Minibinder variants against a CMP/dCMP-type deaminase domain-containing protein

The target is a CMP/dCMP-type deaminase domain-containing protein.

Target sequence: MTPHLPDSASDVTDLELALVQAARDTIDAATDAGPDEDGVHTMGAAVRAADGRIFLAVNVYHFTGGTCAELVALGAARAGGALDLTHIVAVGNHGRGVKSPCGRDRQILADHYPDIRVIVPGPRGLISVVATDLLPLAFDHHAETVRAEGL

Starting binder: PKFKSKQSLKSYLFGEVERIREEYSEEVAELVKKYGDKEKGKELADGGQKILDEIQQELMDLVDKYYQ

Structure prediction before any mutation:
């Protein structure tokens, strides 16, 4: 069965492909894992702002949880004064490729950057989708006091 | 028609090189497990990923040049 694609799904642009490359370069330069090793710093992320700046990050590992690379990149962008963000992607080390954000990342993006485009794997190659289309059960926050976990 | 747009073809080819990157890294990992030479394994992994970067960019450039 062919998976249902979100309504905002589109082929990736040259700018989006460059962002993927930037995230890959970031994690492959910083990873603590060789190809035969598990390692703990294994995900890179890149965020593009409306003014064209790119913010790069690697995950922060801890056995109790840690912080996804996407969230570190969002923090770096805000610390740099870039509040209007347009694209985000996360890439695994050693050719593992683009990874879809986890449910927590999806909820945070939907809450604060609802129009940001997220580069994710699709059935025929990479696709770009708007963050709110990655949440099957997004809630209207003015009507809710409890946030749903991303599913 | 196989690809309806330049971007669709680029998305596909970019993704195929990504799949090859992962397969290559897995093969290098197997060689390291078999022969135990982590330093040579890292050299093979890094060198192969650099070559695949060049191939991926060349494929994007070819699509730009020849896709009408």
């Amino acid at each position: 069965m062919t998976p249902h694609l979100p309504d905002s799904a589109s082929d990736v642009t040259d700018l989006e492909l460059a962002l993927v490359q930037a995230a890959r370069d970031t994690i492959d330069a910083a990873t603590d894992a060789g190809p035969d090793e598990d390692g703990v710093h294994t995900m890179g992320a890149a965020v593009r702002a409306a003014d064209g700046r790119i913010f790069l990050a690697v995950n922060v590992y801890h056995f109790t949880g840690g912080t996804c690379a996407e969230l570190v990149a969002l923090g770096a962008a805000r610390a740099g004064g870039a509040l209007d963000l347009t694209h985000i992607v996360a890439v695994g080390n050693h050719g593992r490729g683009v990874k879809s954000p986890c449910g927590r990342d999806r909820q945070i993006l939907a809450d604060h950057y609802p129009d940001i485009r997220v580069i994710v794997p699709g059935p025929r190659g990479l696709i770009s989708v708007v963050a709110t289309d990655l949440l099957p059960l997004a809630f209207d926050h003015h009507a809710e006091t409890v946030r749903a976990e991303g599913l | 028609p196989k690809f309806k747009s330049k971007q669709s073809l680029k998305s596909y080819l970019f993704g195929e090189v990504e799949r090859i990157r992962e397969e290559y890294s897995e093969e290098v990992a197997e060689l390291v497990k078999k022969y135990g030479d982590k330093e040579k394994g890292k050299e093979l992994a890094d060198g192969g990923q650099k070559i695949l970067d060049e191939i991926q960019q060349e494929l994007m450039d070819l699509v730009d040049k020849y896709y009408q």

All structures and effects on binding described here are computed predictions, not laboratory measurements.

The first variant makes the change Y12E in the binder's first helix, where Y12 grazes target R124. It is predicted to bind far more weakly, and the starting design remains the incumbent. No reliable placement on the target emerges. So faint a contact does not explain this, though the tyrosine may support the binder's own fold in a way glutamate cannot.

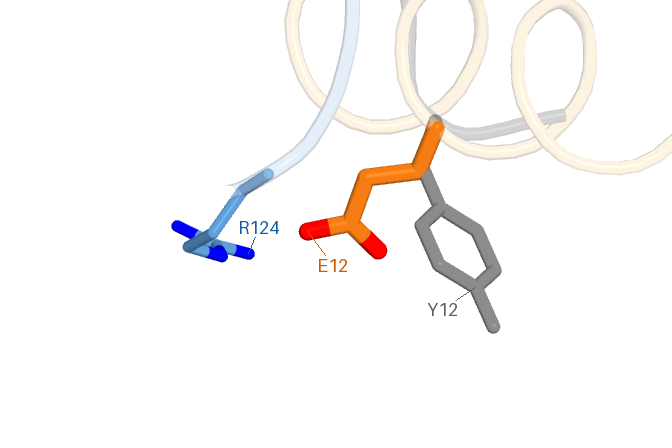
Y12E overlaid on the incumbent's pose near target R124, with the old side chain gray, the new one orange and target residues blue. Only one of the repeated predictions is pictured each time, with dashes for its possible hydrogen bonds; a bond that most other predictions lack is treated as absent in the text.

Next, R21Q is paired with G41D. Binder R21 rests against target G95 and the like-charged R24, while G41, in the second helix, brushes target P35. The result is a large predicted loss, and neither change is kept. The complex has no dependable structure. An aspartate may not fit where glycine sat, but the pairing leaves the cause open.

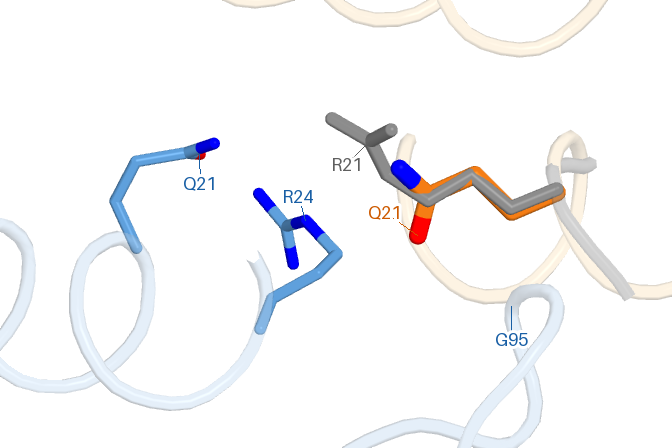
R21Q overlaid on the incumbent's pose, with target Q21, R24 and G95.

F3V and S11Q alter a binder loop residue that skims target R124 and a first-helix serine that hydrogen-bonds to the backbone of target V12. This variant is predicted to bind more weakly and is dropped. V3 makes no lasting contact, while Q11 lies against target D11 and V12 and bonds to the L126 backbone instead. Binder E22 also loses target R96, and K38 its salt bridge to target E37, suggesting that the binder shifts.

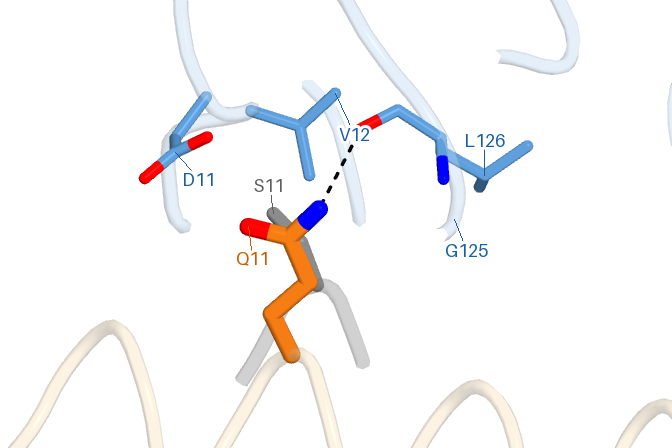
S11Q with target D11, V12, G125 and L126.

Another variant combines S25D and Q56Y. Binder S25 touches target H94 and hydrogen-bonds to its backbone, and Q56, in the second helix, bonds to target R24. Predicted binding is much weaker, so the incumbent stays. The model cannot place this binder with confidence. Aspartate cannot donate a hydrogen bond as serine does, and tyrosine is bulky, so either could be responsible.

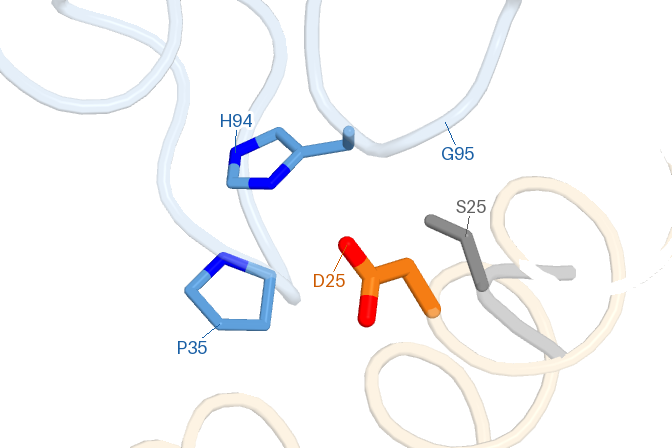
S25D with target P35, H94 and G95.

F3Q and Y12F replace the binder aromatics that lightly touch target R124. A predicted loss follows, and both are discarded. F12 keeps its light contact and Q3 has no steady one. Elsewhere, binder S8 gains a hydrogen bond to target D11 and E22 pairs with target K99, while K38 loses its salt bridge to target D36. These contacts offer no clear explanation, although both variants lacking F3 have fared worse.

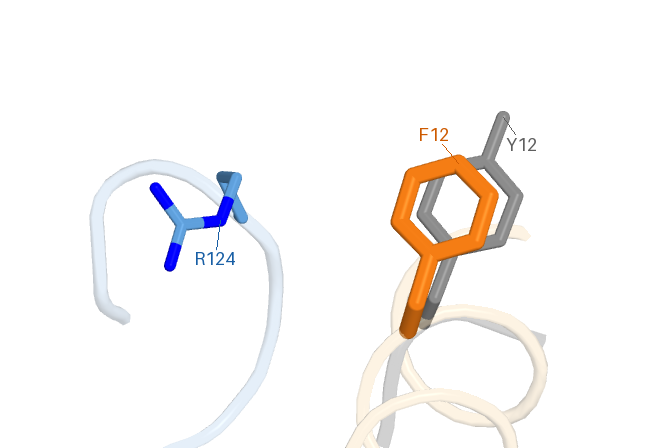
Y12F beside target R124.

Q7R comes with S11V. Binder Q7 brushes target D11 and V12, next to the bond from S11 to the V12 backbone. The pair is predicted to bind far more weakly and is set aside. No trustworthy pose results. Valine is close to serine in size but lacks its hydroxyl, a plausible cause, though the arginine may contribute.

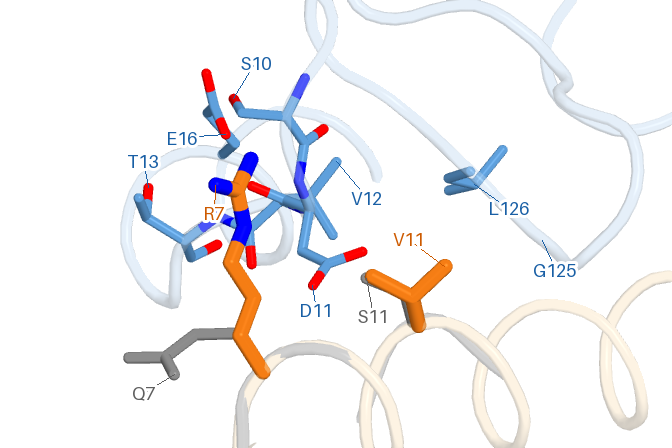
S11V and Q7R overlaid on the incumbent's pose, near target D11, V12, T13 and L126.

With S11D and Q56S, the binder changes the residues that hydrogen-bond to target V12 and R24, respectively. The predicted loss is large, and the starting design holds. The binding arrangement is unresolved. Aspartate would put a negative charge near target D11, and serine is probably too short to reach R24.

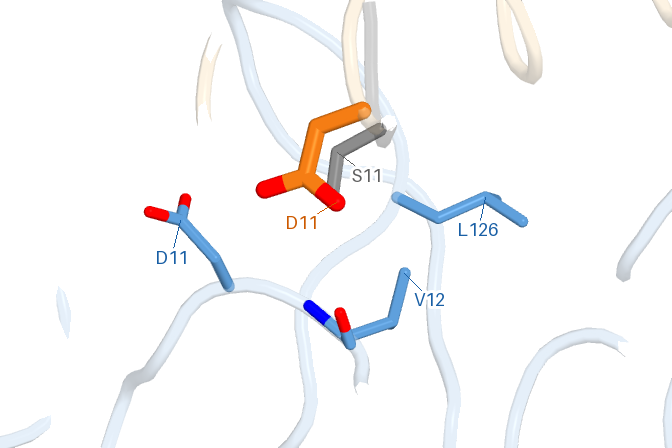
S11D overlaid on the incumbent's pose, with target D11, V12 and L126.

Y12L and Q56T again address the binder's faint contact with target R124 and its hydrogen bond to target R24. Predicted binding is essentially unchanged, and the incumbent is retained. L12 still grazes R124, while T56 has no consistent partner. The Q56 bond thus appears dispensable, which shifts suspicion in the earlier pairs toward S25D and S11D. Position 12 seems to accept a nonpolar substitute more readily than an acidic one.

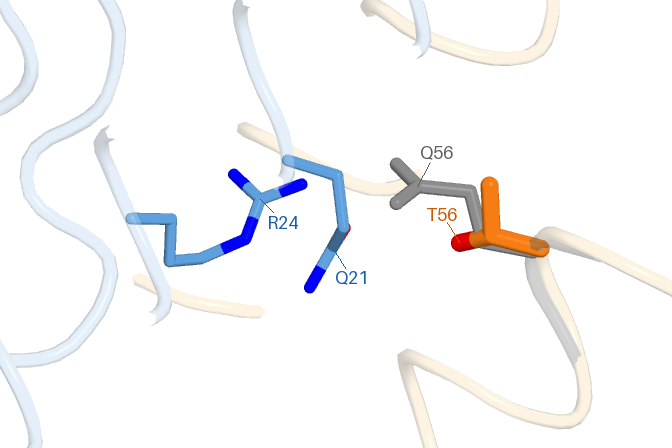
Q56T with target Q21 and R24.

R21Q returns, now with A29G. Binder R21 lies against target R24 and G95, and A29 against the target loop at P35 and D36. The variant is predicted to bind more tightly and becomes the incumbent. Binder Q21 keeps the G95 contact, and G29 only skims the loop. Binder E18 gives up a salt bridge with target R24 to settle against target G97 and hydrogen-bond to the V98 backbone. Relief of repulsion between the arginines is a likely reason, though A29G may share the credit. G41D now looks the likelier cause of the earlier loss.

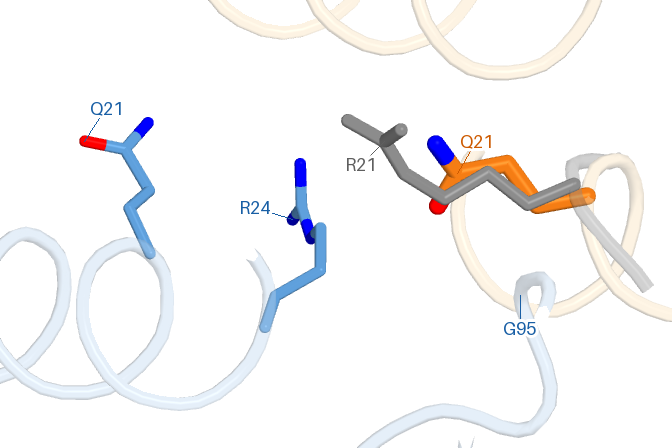
R21Q with target Q21, R24 and G95.

F14L and V28T both fall in the first helix. Binder F14 sits on a largely nonpolar patch of target L17, V20, Q21 and L126, and V28 touches target P35. Binding is predicted to weaken sharply, and the changes are not adopted. The model finds no convincing complex. Leucine may cover the patch less fully, and threonine brings a polar group to a nonpolar contact.

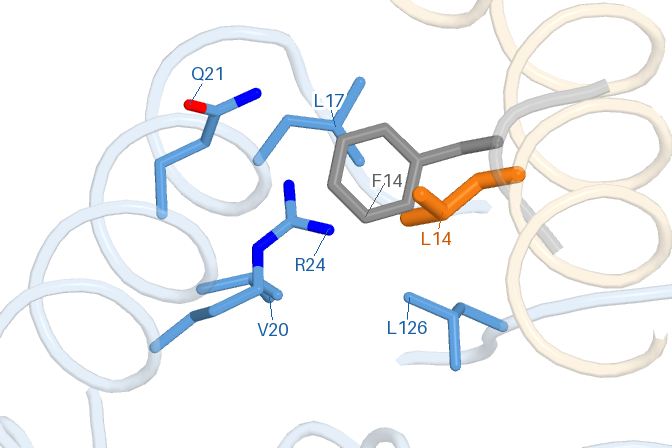
F14L with target L17, V20, Q21, R24 and L126.

E22Q neutralizes a binder residue that leans on target R96 and forms a main-chain hydrogen bond with target G95. The prediction is about level with the incumbent, which stays. Q22 loses the R96 contact but keeps the main-chain bond, suggesting that backbone position matters more here than charge.

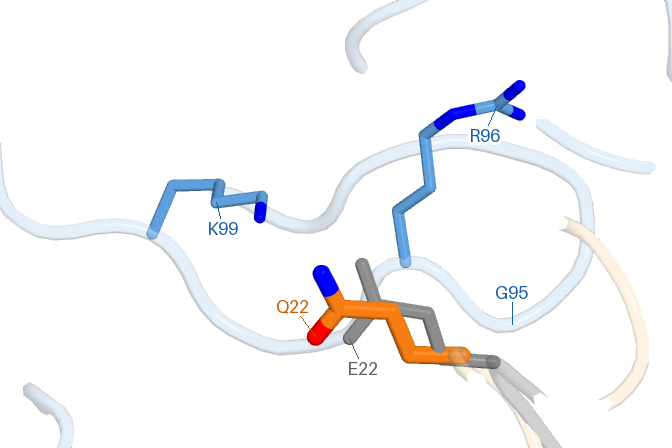
E22Q with target G95, R96 and K99.

D53N changes a second-helix residue that rests on target R24 and forms a salt bridge with it, while lying near the like-charged target D25. This brings a predicted gain and is carried forward. N53 still lies against R24 and now hydrogen-bonds to it. The amide probably keeps a useful contact while escaping repulsion from D25, so a salt bridge need not be the best choice beside mixed charges.

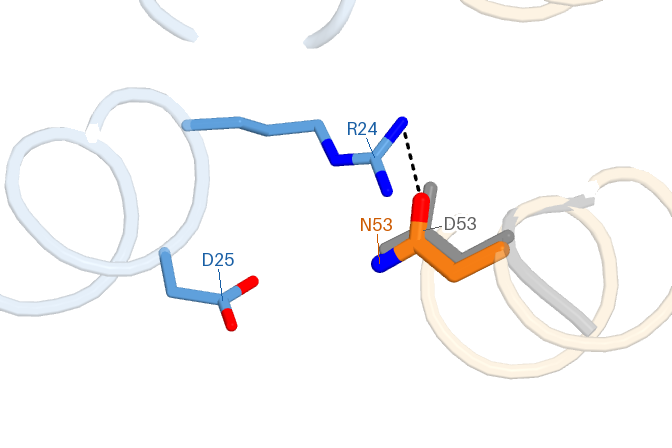
D53N with target R24 and D25.

S11Y is tested with E22N. In the incumbent, binder S11 bonds to the target V12 backbone and, through its own main chain, to target L126. Binder E22 bonds to target G95 and touches R96. The variant is predicted to bind much more weakly and is rejected. Its placement is uncertain. Since position 22 has already tolerated an amide, crowding by the tyrosine is the likelier cause.

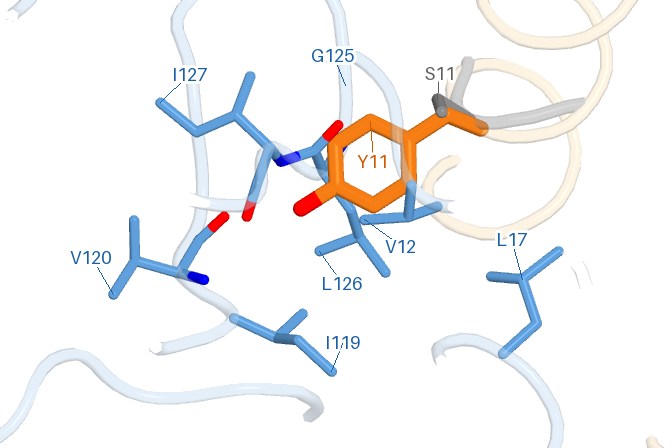
S11Y overlaid on the incumbent's pose, among target V12, L17, G125 and L126.

Q21R and G29I enlarge binder residues that touch target G95 and skim target P35 and D36, respectively. A large predicted loss leaves the incumbent in place. I29 lies against P35 and D36, and R21 is back beside target R24. Binder E18 returns from target G97 and V98 to R24, and S11 loses its main-chain bond to target L126. This reversal supports the idea that arginine is unfavorable at position 21, although isoleucine could also displace the helix.

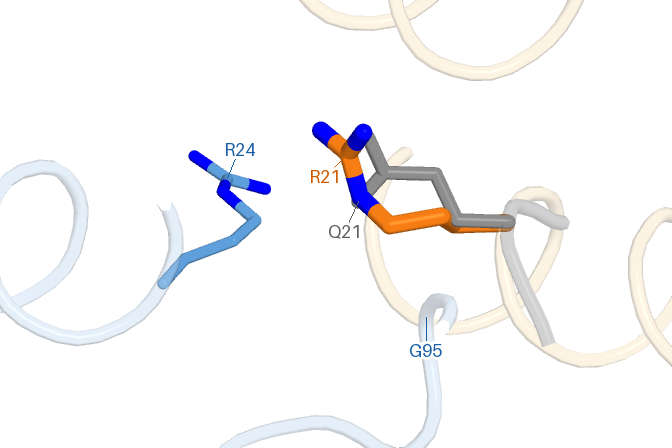
Q21R with target R24 and G95.

Q7A and E18S shorten two first-helix side chains. Binder Q7 grazes target D11, V12 and T13, while E18 touches target G97 and bonds to the V98 backbone. Weaker binding is predicted, and neither is kept. A7 still brushes D11 and V12, but S18 only grazes target G95, and the main-chain bond from binder S11 to target L126 disappears. Serine's inability to reach V98 is a likely contributor.

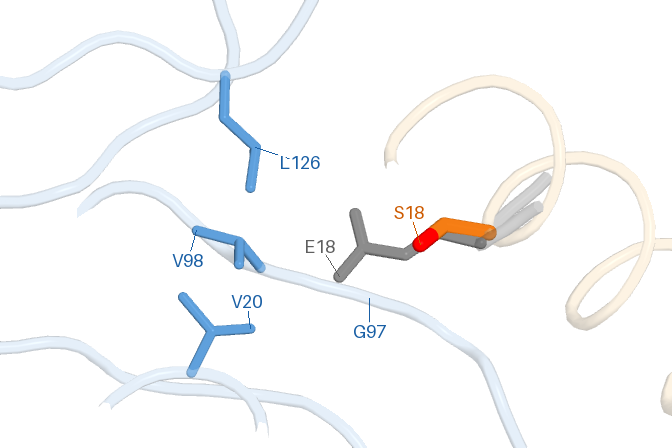
E18S with target V20, G97, V98 and L126.

Q7Y and S11R replace the binder's light contact with target D11 through T13 and the serine bonded to target V12 and L126. The pair gives a steep predicted loss and goes no further. No credible pose is found. Every replacement of S11 has accompanied a loss, consistent with a snug site suited to a small hydroxyl, though none was tested alone.

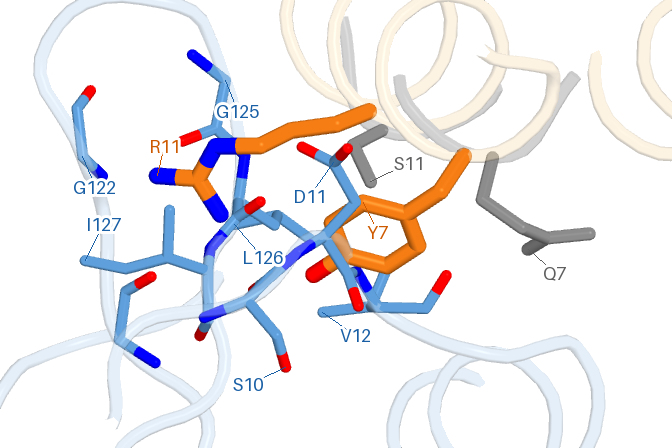
Q7Y and S11R overlaid on the incumbent's pose, near target D11, V12, G125 and L126.

G29K and A45L act on the same target loop from different helices. Binder G29 skims target P35 and D36, and A45 touches P35. The variant is predicted to bind more tightly and takes over as incumbent. K29 lies against D36, L45 reaches both P35 and target H94, and binder V32 gains contact with P35. Leucine probably fills spare space, while lysine suits the acidic loop even without a salt bridge. Their contributions cannot be separated.

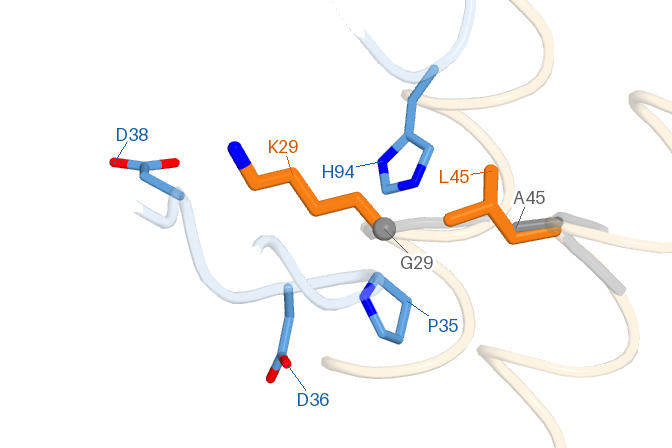
G29K and A45L with target P35, D36, D38 and H94.

K10N alters the first-helix lysine that forms a salt bridge with target D14. Predicted binding falls sharply, so the lysine stays. The variant has no well-defined position on the target. Asparagine is short and neutral, and the result suggests that this charge pair anchors the start of the helix.

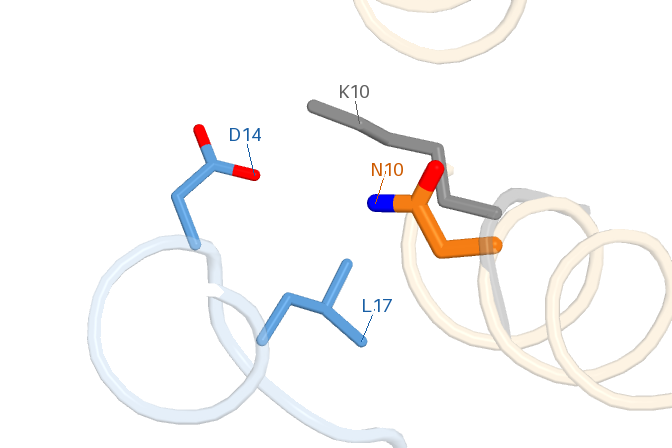
K10N overlaid on the incumbent's pose, with target D14 and L17.

F14V shrinks the binder side chain covering target L17, V20, Q21 and L126. It is predicted to bind more weakly and is not retained. V14 reaches only L17 and L126. Binder N53 no longer rests on target R24, Q57 loses a hydrogen bond to target Q21, and E18 pairs with R24 again. The ring probably both fills the patch and positions neighboring contacts.

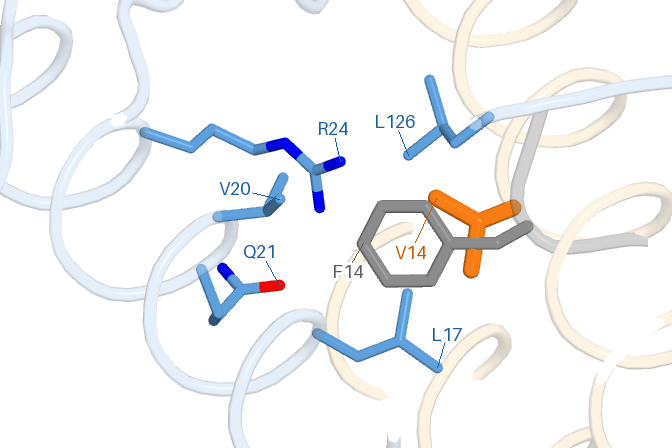
F14V with target L17, V20, Q21, R24 and L126.

The best design overall carries R21Q, A29K (by way of glycine), A45L and D53N. It is predicted to bind far more tightly than the starting binder, with a confidently modelled interface.

Final binder: PKFKSKQSLKSYLFGEVERIQEEYSEEVKELVKKYGDKEKGKELLDGGQKILNEIQQELMDLVDKYYQ

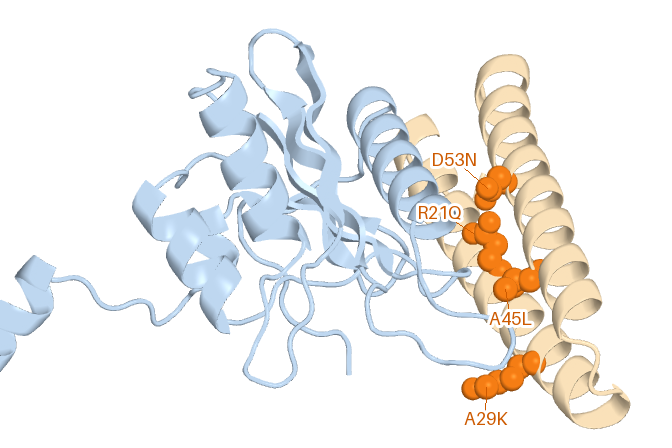
The final complex, with the target pale blue, the binder pale orange and side chains that differ from the start shown as orange spheres.

The predictions favor a first helix anchored by a positive K10 against target D14 and a large aromatic F14 over target L17, V20, Q21 and L126. They also favor small hydroxyl side chains at binder positions 11 and 25, bonding to the backbones of target V12 and H94, and a long E18 reaching target V98, though this evidence comes from paired changes. Near target R24, neutral amides are preferred at binder positions 21 and 53. The target loop at P35 and D36 is best met by lysine at binder position 29 together with leucine at 45. The side chains of binder E22 and Q56 appear less important.

The predictions argue against arginine at binder position 21 beside target R24, an acid at 53 near target D25, smaller residues at 14, and bulk or charge at 11. Acidic residues at binder positions 12, 25 and 41 are also best avoided, although only the first was tested alone.